# A minibinder against a Saccharibacteria NUDIX protein

The starting design, an 85-residue minibinder, sat along an exposed loop of a NUDIX domain-containing protein from Candidatus Saccharibacteria. All structures and binding outcomes here were computed, and none was measured.

Target: MTLSENVIYEDYGKLFLDGFVGSWPKEASRGVIQFPDGDILIFVKERIGQYKLPGGGKEHDETPEQTFVREVYEETGYMVKNIRKIGITRDQTQTSHIFTAEPYGEAQEIQPDEDEIRFGAKCLKMNPADVLKNMENFINERKYNSDEASLLQCYFTFRDYKILEYFLKHN

Starting binder: RVRVFVRVNKEKVSEEEIERIIEAAEELEEKIEEKGFEKLSEKDIEELAEEVADKYGLEELYAVVDVDEDVIAMVGVPRRGRRRR

Co-folded model of the target and the binder:
């Protein structure tokens, strides 16, 4: 593998974020964590039925891999092994470094914060084709809405949808 | 982590006002984090948004609050009247 950057998808912010301003991390890491049986870890926001790949924004001087490992542990309680970078996604606001990995050992107990309890957030082990379909449905239900919340919800889900779609085609 | 986003019409909003809006969004974000999002009602968040809009000289502030990419549809109101989306 001599190429260092594979752009999985780019410019998706133009689809959803026209006119948005705010402060968000310019660098992030996220990815697909797959069990031997083919299921993946997925973070589900049950309040609205939003499915998310584990990950989040860079803190301090972390490398992209360090960000990925930290966010996965914080969100799921799992440590990971066989970490491989498969590319990036990027738009006008953020570059996400995209990894694949396997869970290592058992999930450690994590303490849900008040927001996770309020929103019904859970980490689940799910069939990746079912996750992809749920993401597609979530976007389709909102893509004709013009309100700011729907646009952001589509933005986040579309980003992860393209990552998972890529993963399933090439792995 | 809490993030605050604002949607602007760049045809009606100067670059200087956009800078003020970004600073306002960051301050609203900090206030929500300090108080704890789970302890704030929608009305509480609207009041914080009004305080921040006043501080930064903004006639209106339509803010969307995002908690770990689970977007809460919070819309600030114009200072001169009440409109909801």
């Amino acid at each position: 593998m001599t190429l260092s950057e594979n752009v999985i998808y780019e410019d998706y912010g133009k689809l959803f974020l026209d006119g948005f301003v705010g402060s968000w991390p310019k660098e992030a890491s996220r990815g697909v964590i797959q069990f031997p049986d083919g299921d993946i870890l997925i973070f589900v926001k049950e309040r609205i039925g939003q499915y998310k790949l584990p990950g989040g924004g860079k803190e301090h001087d972390e490398t992209p891999e360090q960000t990925f490992v930290r966010e996965v542990y914080e969100e799921t309680g799992y440590m990971v092994k066989n970490i491989r970078k498969i590319g990036i996604t990027r738009d006008q606001t953020q570059t996400s470094h995209i990894f694949t990995a396997e869970p290592y050992g058992e999930a450690q107990e994590i303490q849900p914060d008040e927001d996770e309890i309020r929103f019904g957030a859970k980490c689940l082990k799910m069939n990746p084709a079912d996750v992809l379909k749920n993401m597609e449905n979530f976007i389709n239900e909102r893509k004709y809405n013009s309100d700011e919340a729907s646009l952001l919800q589509c933005y986040f889900t579309f980003r992860d949808y393209k990552i998972l779609e890529y993963f399933l085609k090439h792995n | 982590r809490v993030r605050v986003f604002v949607r602007v019409n760049k045809e009606k909003v100067s670059e200087e006002e956009i800078e003020r809006i970004i600073e306002a969004a960051e301050e609203l974000e900090e206030k929500i984090e300090e108080k704890g999002f789970e302890k704030l009602s929608e009305k509480d968040i609207e009041e914080l948004a009004e305080e921040v809009a006043d501080k930064y000289g903004l006639e209106e502030l339509y803010a969307v609050v995002d908690v770990d990419e689970d977007v809460i549809a919070m819309v600030g109101v114009p200072r001169r009247g009440r409109r909801r989306r």

The binder's first strand paired with the backbone of target Gly19 and Val21, while its Phe5 lay against target Trp24 and Leu152. Its second and third strands covered the target helix bearing Leu152 and Phe156, and the acidic turn between them met target Lys45, Lys52 and Arg159. Each mutant was compared with its parent, the best design up to that point.

## The paired strand and its surroundings

V8I changed a binder valine that hydrogen-bonded to the backbone of target Gly19 and rested on Val21. The mutant was predicted to bind more strongly and became the parent. Isoleucine kept both contacts. Its extra carbon may have filled the space better while preserving the beta-branching that suits an extended backbone.

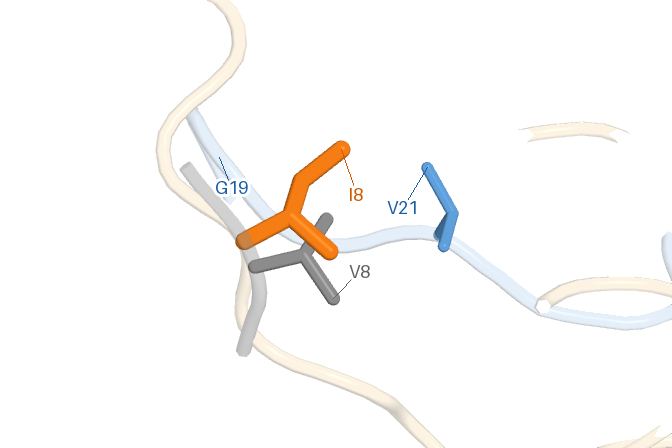
V8I beside target Gly19 and Val21, with the old side chain gray, the new one orange and target residues blue. These views use one predicted model apiece and draw its polar contacts as dashes; some don't hold up in repeat predictions, and the text doesn't count them.

I8L+F37M altered that isoleucine and a binder phenylalanine that grazed target Asp115. This sequence bound far more loosely in the model. Leu8 retained the same contacts and Met37 leaned on Asp115, but binder Arg3 and Glu26 lost contacts. Losing beta-branching may have mattered, though neither edit was isolated.

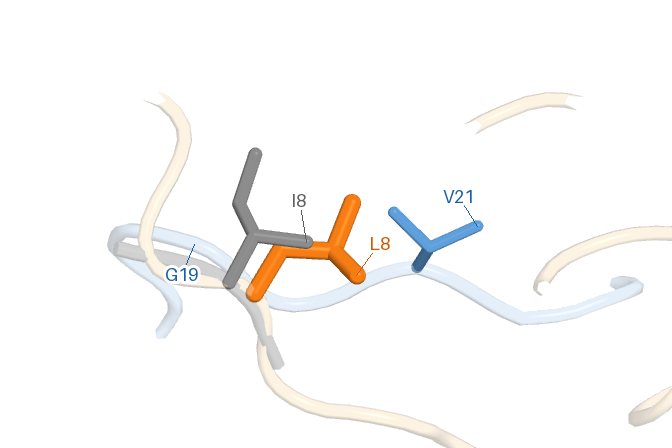
I8L with target Gly19 and Val21.

A63L+E69G replaced binder Ala63, which had no steady target contact, and Glu69, which formed salt bridges with target Arg30, Lys52 and Arg159 and lay on Phe156. It looked like a much worse binder in the prediction. Leu63 stayed off the target, and Gly69 only brushed Gln50 and Phe156. The missing salt bridges were the likelier cause.

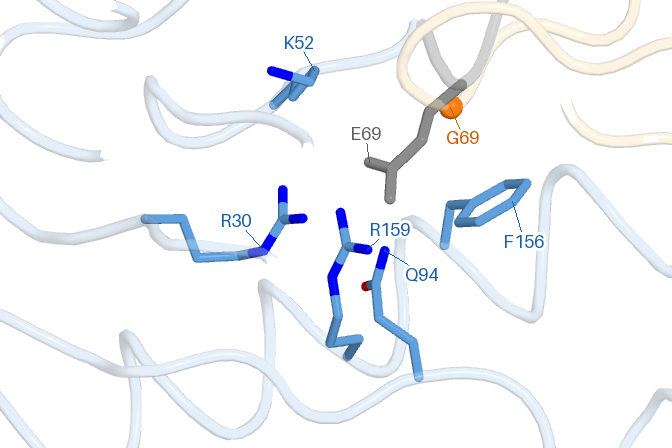
E69G with target Arg30, Lys52, Gln94, Phe156 and Arg159.

V6A shortened a binder residue whose backbone paired with target Val21. Predicted affinity fell sharply. The hydrogen bond survived, but binder Glu26 and Glu29 lost target Ser23 and Lys26, respectively. Valine may have braced the strand against the binder's own helix.

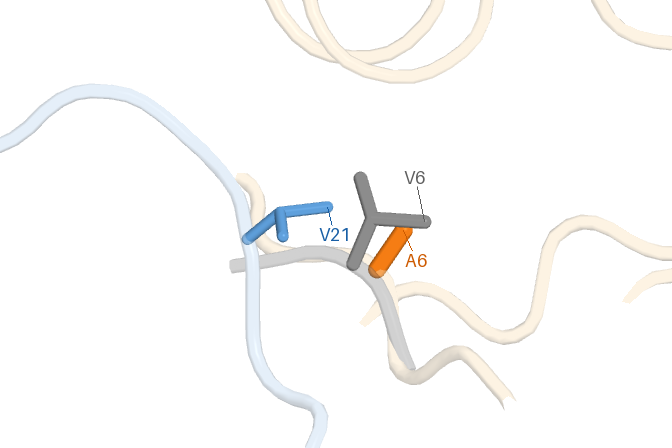
V6A with target Val21.

I8F put an aromatic ring where binder Ile8 met target Gly19 and Val21. Binding was predicted to be far weaker than the parent's. No reliable bound arrangement emerged, so crowding by the ring remained only a guess.

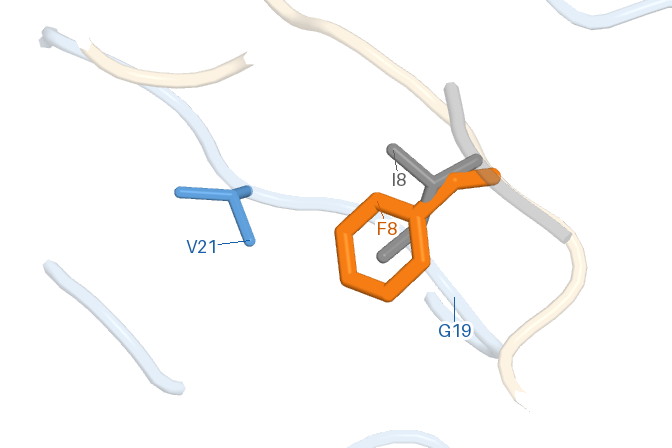
I8F with target Gly19 and Val21.

## The helix face and the acidic turn

Y62H+V71I changed binder Tyr62, which lacked steady target contact, and Val71, which sat on target Ala149 and Leu152. The sequence was modelled to bind more tightly, and both edits joined V8I in the parent. His62 remained off the target and Ile71 kept the same partners. Binder Lys10 gained a hydrogen bond to the backbone of target Asp18, and binder Glu69 a backbone bond to Lys45. Fuller hydrophobic packing at position 71 was plausible, but neither edit could be credited alone.

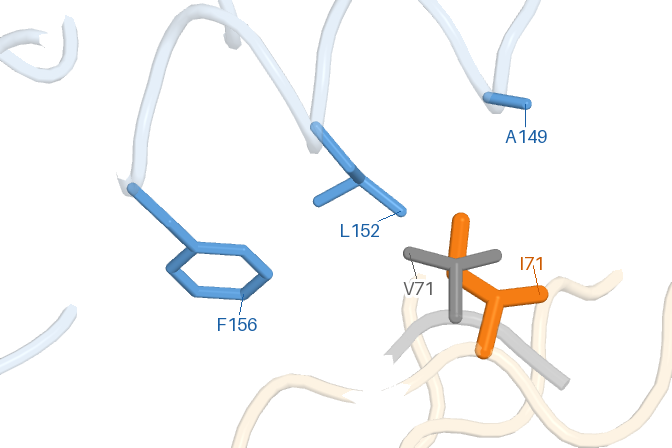
V71I with target Ala149, Leu152 and Phe156.

E69Q+M74H neutralized binder Glu69, then paired with target Arg30 and Arg159, and replaced binder Met74, which skimmed Ala149. The model made it a much worse binder. Gln69 only rested on target Lys45, His74 made slight contact, and the binder shifted. Glutamine's similar size suggested that charge mattered, although His74 could have contributed.

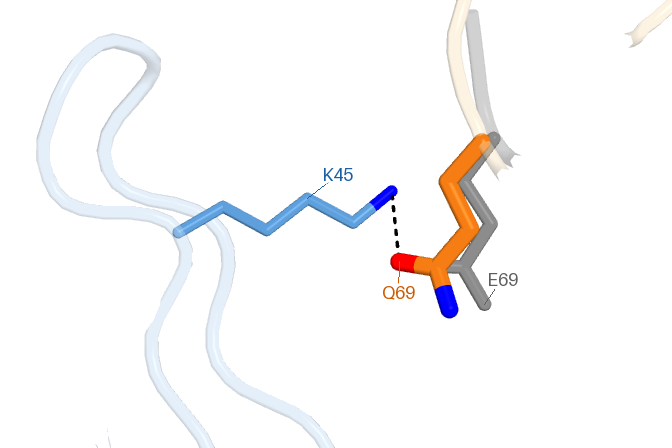
E69Q with target Lys45, the old binder laid onto the new pose.

R3E+D68W reversed the charge of binder Arg3, which lay against target Lys26, and replaced binder Asp68, near the like-charged target Asp113. Computed affinity dropped steeply. Glu3 moved to target Trp24 and Pro25, while Trp68 reached Lys45, Glu75 and Asp115. Binder Lys10 and Glu29 lost polar contacts, perhaps outweighing any relief from repulsion.

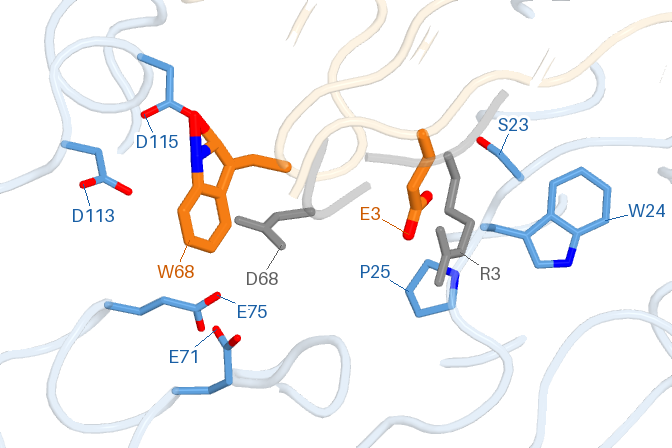
R3E+D68W with target Ser23, Trp24, Pro25, Glu71, Glu75, Asp113 and Asp115.

R7K+E69Y changed binder Glu69, with its arginine partners, and Arg7, which touched target Phe20, hydrogen-bonded to the Ser146 backbone and formed a salt bridge with Glu148. The mutant was expected to bind far less strongly. Lys7 kept its packing but neither polar link, suggesting that arginine's broader head was useful. Tyr69 lay on target Lys52 without salt bridges, so either edit could explain the decline.

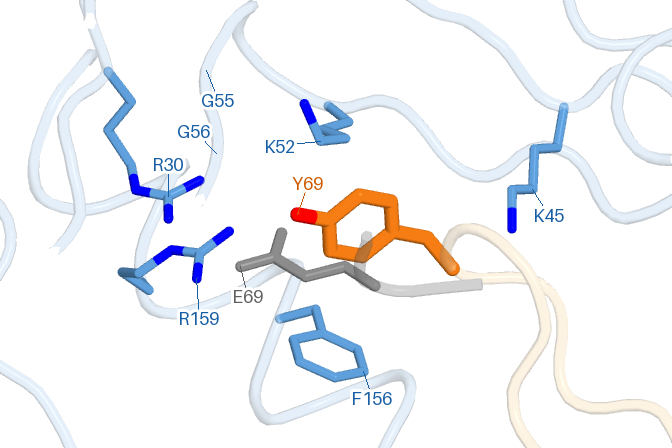
E69Y with target Arg30, Lys45, Lys52, Gly55, Gly56, Phe156 and Arg159.

V4A+D66Q altered binder Val4, in light contact with target Val21, Gly22 and Trp24, and binder Asp66, which lay on Phe156. This sequence bound much more loosely in the prediction. Ala4 stayed peripheral and Gln66 only grazed target Leu152. The binder shifted and its Phe5 lost target Leu17 and Phe20, so either edit may have unsettled the sheet.

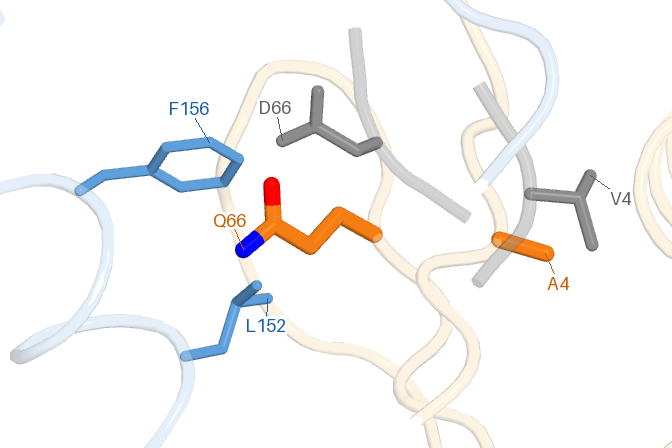
V4A+D66Q with target Leu152 and Phe156.

## The sheet and the flanking helix

V6A was applied to the newer parent, where binder Val6 still paired with target Val21. It looked like a worse binder computationally. The backbone bond persisted, but binder Phe5 lost target Leu17 and binder Lys10 lost Asp18, again suggesting that valine supported its neighbors.

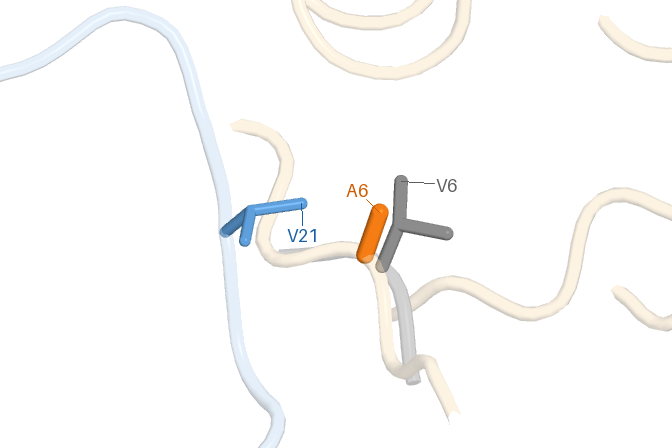
V6A with target Val21.

E26D+E29T shortened two binder helix residues: Glu26, against target Ser23, and Glu29, in a salt bridge with target Lys26. Predicted affinity went down. Asp26 hydrogen-bonded to Ser23, but Thr29 only brushed that serine. The new bond may not have repaid the lost charge pair.

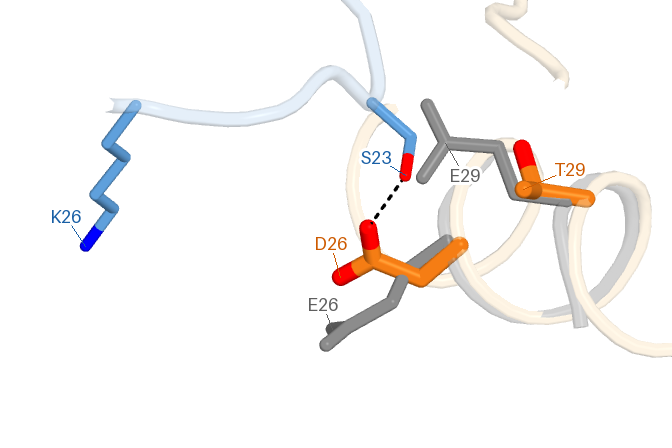
E26D+E29T with target Ser23 and Lys26.

A63V enlarged a binder strand residue without steady target contact. The mutant was predicted to bind about as strongly as the parent, which was retained. Val63 also stayed off the target, so modest extra bulk seemed tolerable there.

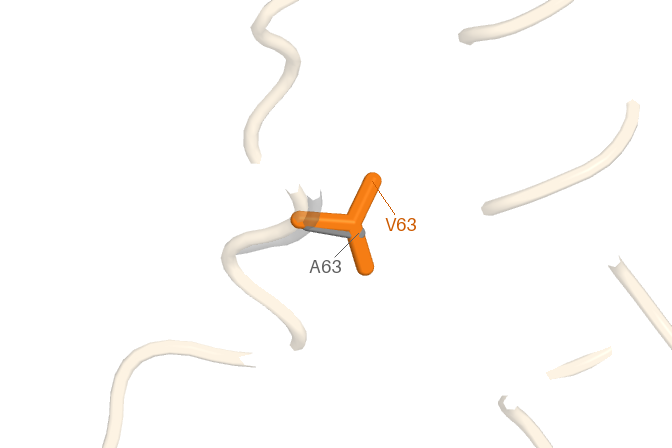
A63V, with no target residue close enough to draw.

V6A+G76L combined trimming the binder valine opposite target Val21 with replacing binder Gly76, which had no steady contact. Modelled binding was far looser. Ala6 kept its backbone bond and Leu76 found no steady partner, but the binder shifted and its Lys10 lost target Asp18. V6A alone had cost less on this parent, so leucine may have added internal strain.

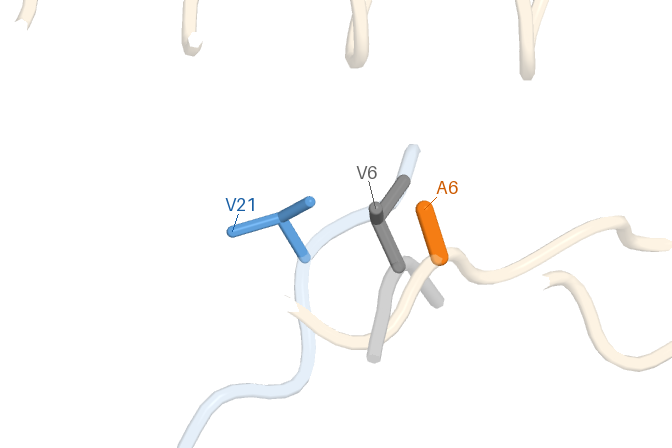
V6A with target Val21.

E29I+E69W removed the binder glutamates paired with target Lys26 and with Arg30 and Arg159, respectively. It appeared a far worse binder in the model. Ile29 rested on target Ser23, and Trp69 spread over Phe43, Lys45, Gln50, Lys52 and Phe156. Broad packing apparently could not replace the salt bridges.

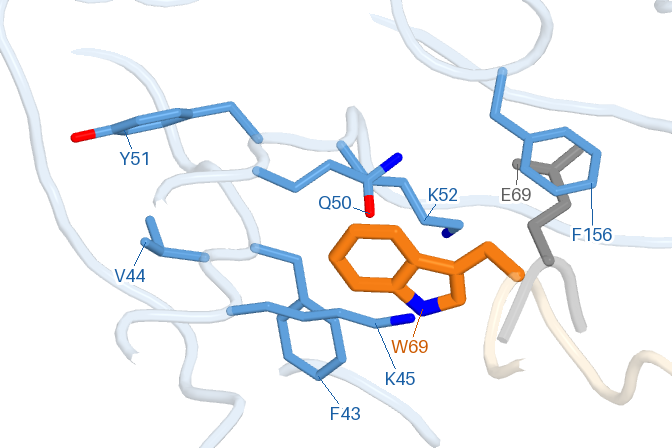
E69W with target Phe43, Val44, Lys45, Gln50, Tyr51, Lys52 and Phe156.

K10R+E29I changed binder Lys10, which held target Asp18 by a salt bridge and a hydrogen bond to its backbone, and binder Glu29, the partner of target Lys26. Expected affinity declined. Arg10 kept only the hydrogen bond and Ile29 lay on target Ser23. Each edit gave up a salt bridge, and either could have been responsible.

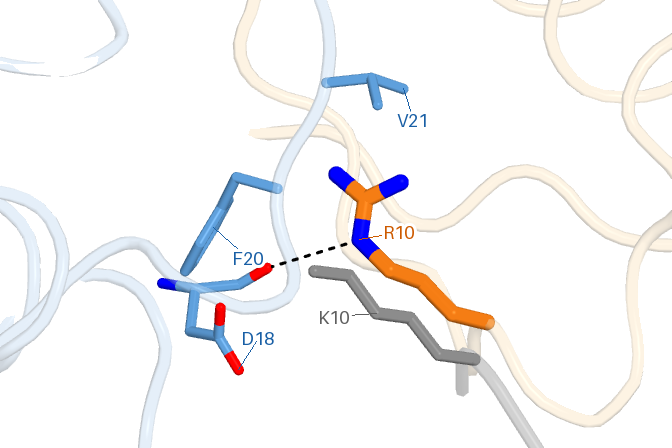
K10R with target Asp18, Phe20 and Val21.

## The interface as a whole

The best design carried V8I+Y62H+V71I. It was predicted to bind far better than the start, with a confidently modelled interface.

Final binder: RVRVFVRINKEKVSEEEIERIIEAAEELEEKIEEKGFEKLSEKDIEELAEEVADKYGLEELHAVVDVDEDIIAMVGVPRRGRRRR

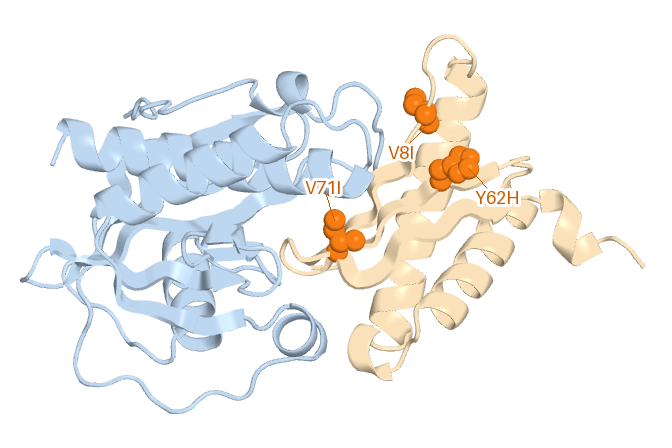
The final complex, with the target pale blue, the binder pale orange and side chains that differ from the start as orange spheres.

The predictions favored a binder strand paired with target Gly19 and Val21, with beta-branched Val6 and Ile8 beside the binder's Phe5, which covered target Leu17, Phe20, Trp24 and Leu152. Binder Val64 and Ile71 supplied aliphatic packing on the helix around target Leu152.

Around that core, the preferred designs kept complementary charges: binder Glu69 facing target Arg30 and Arg159, Arg7 facing Glu148, Lys10 facing Asp18, and Glu29 facing Lys26. These preferences came from paired edits and were less certain, though every mutant lacking Glu69 fared far worse. The predictions argued against alanine at binder position 6, phenylalanine and possibly leucine at position 8, and trading salt bridges for hydrophobic bulk.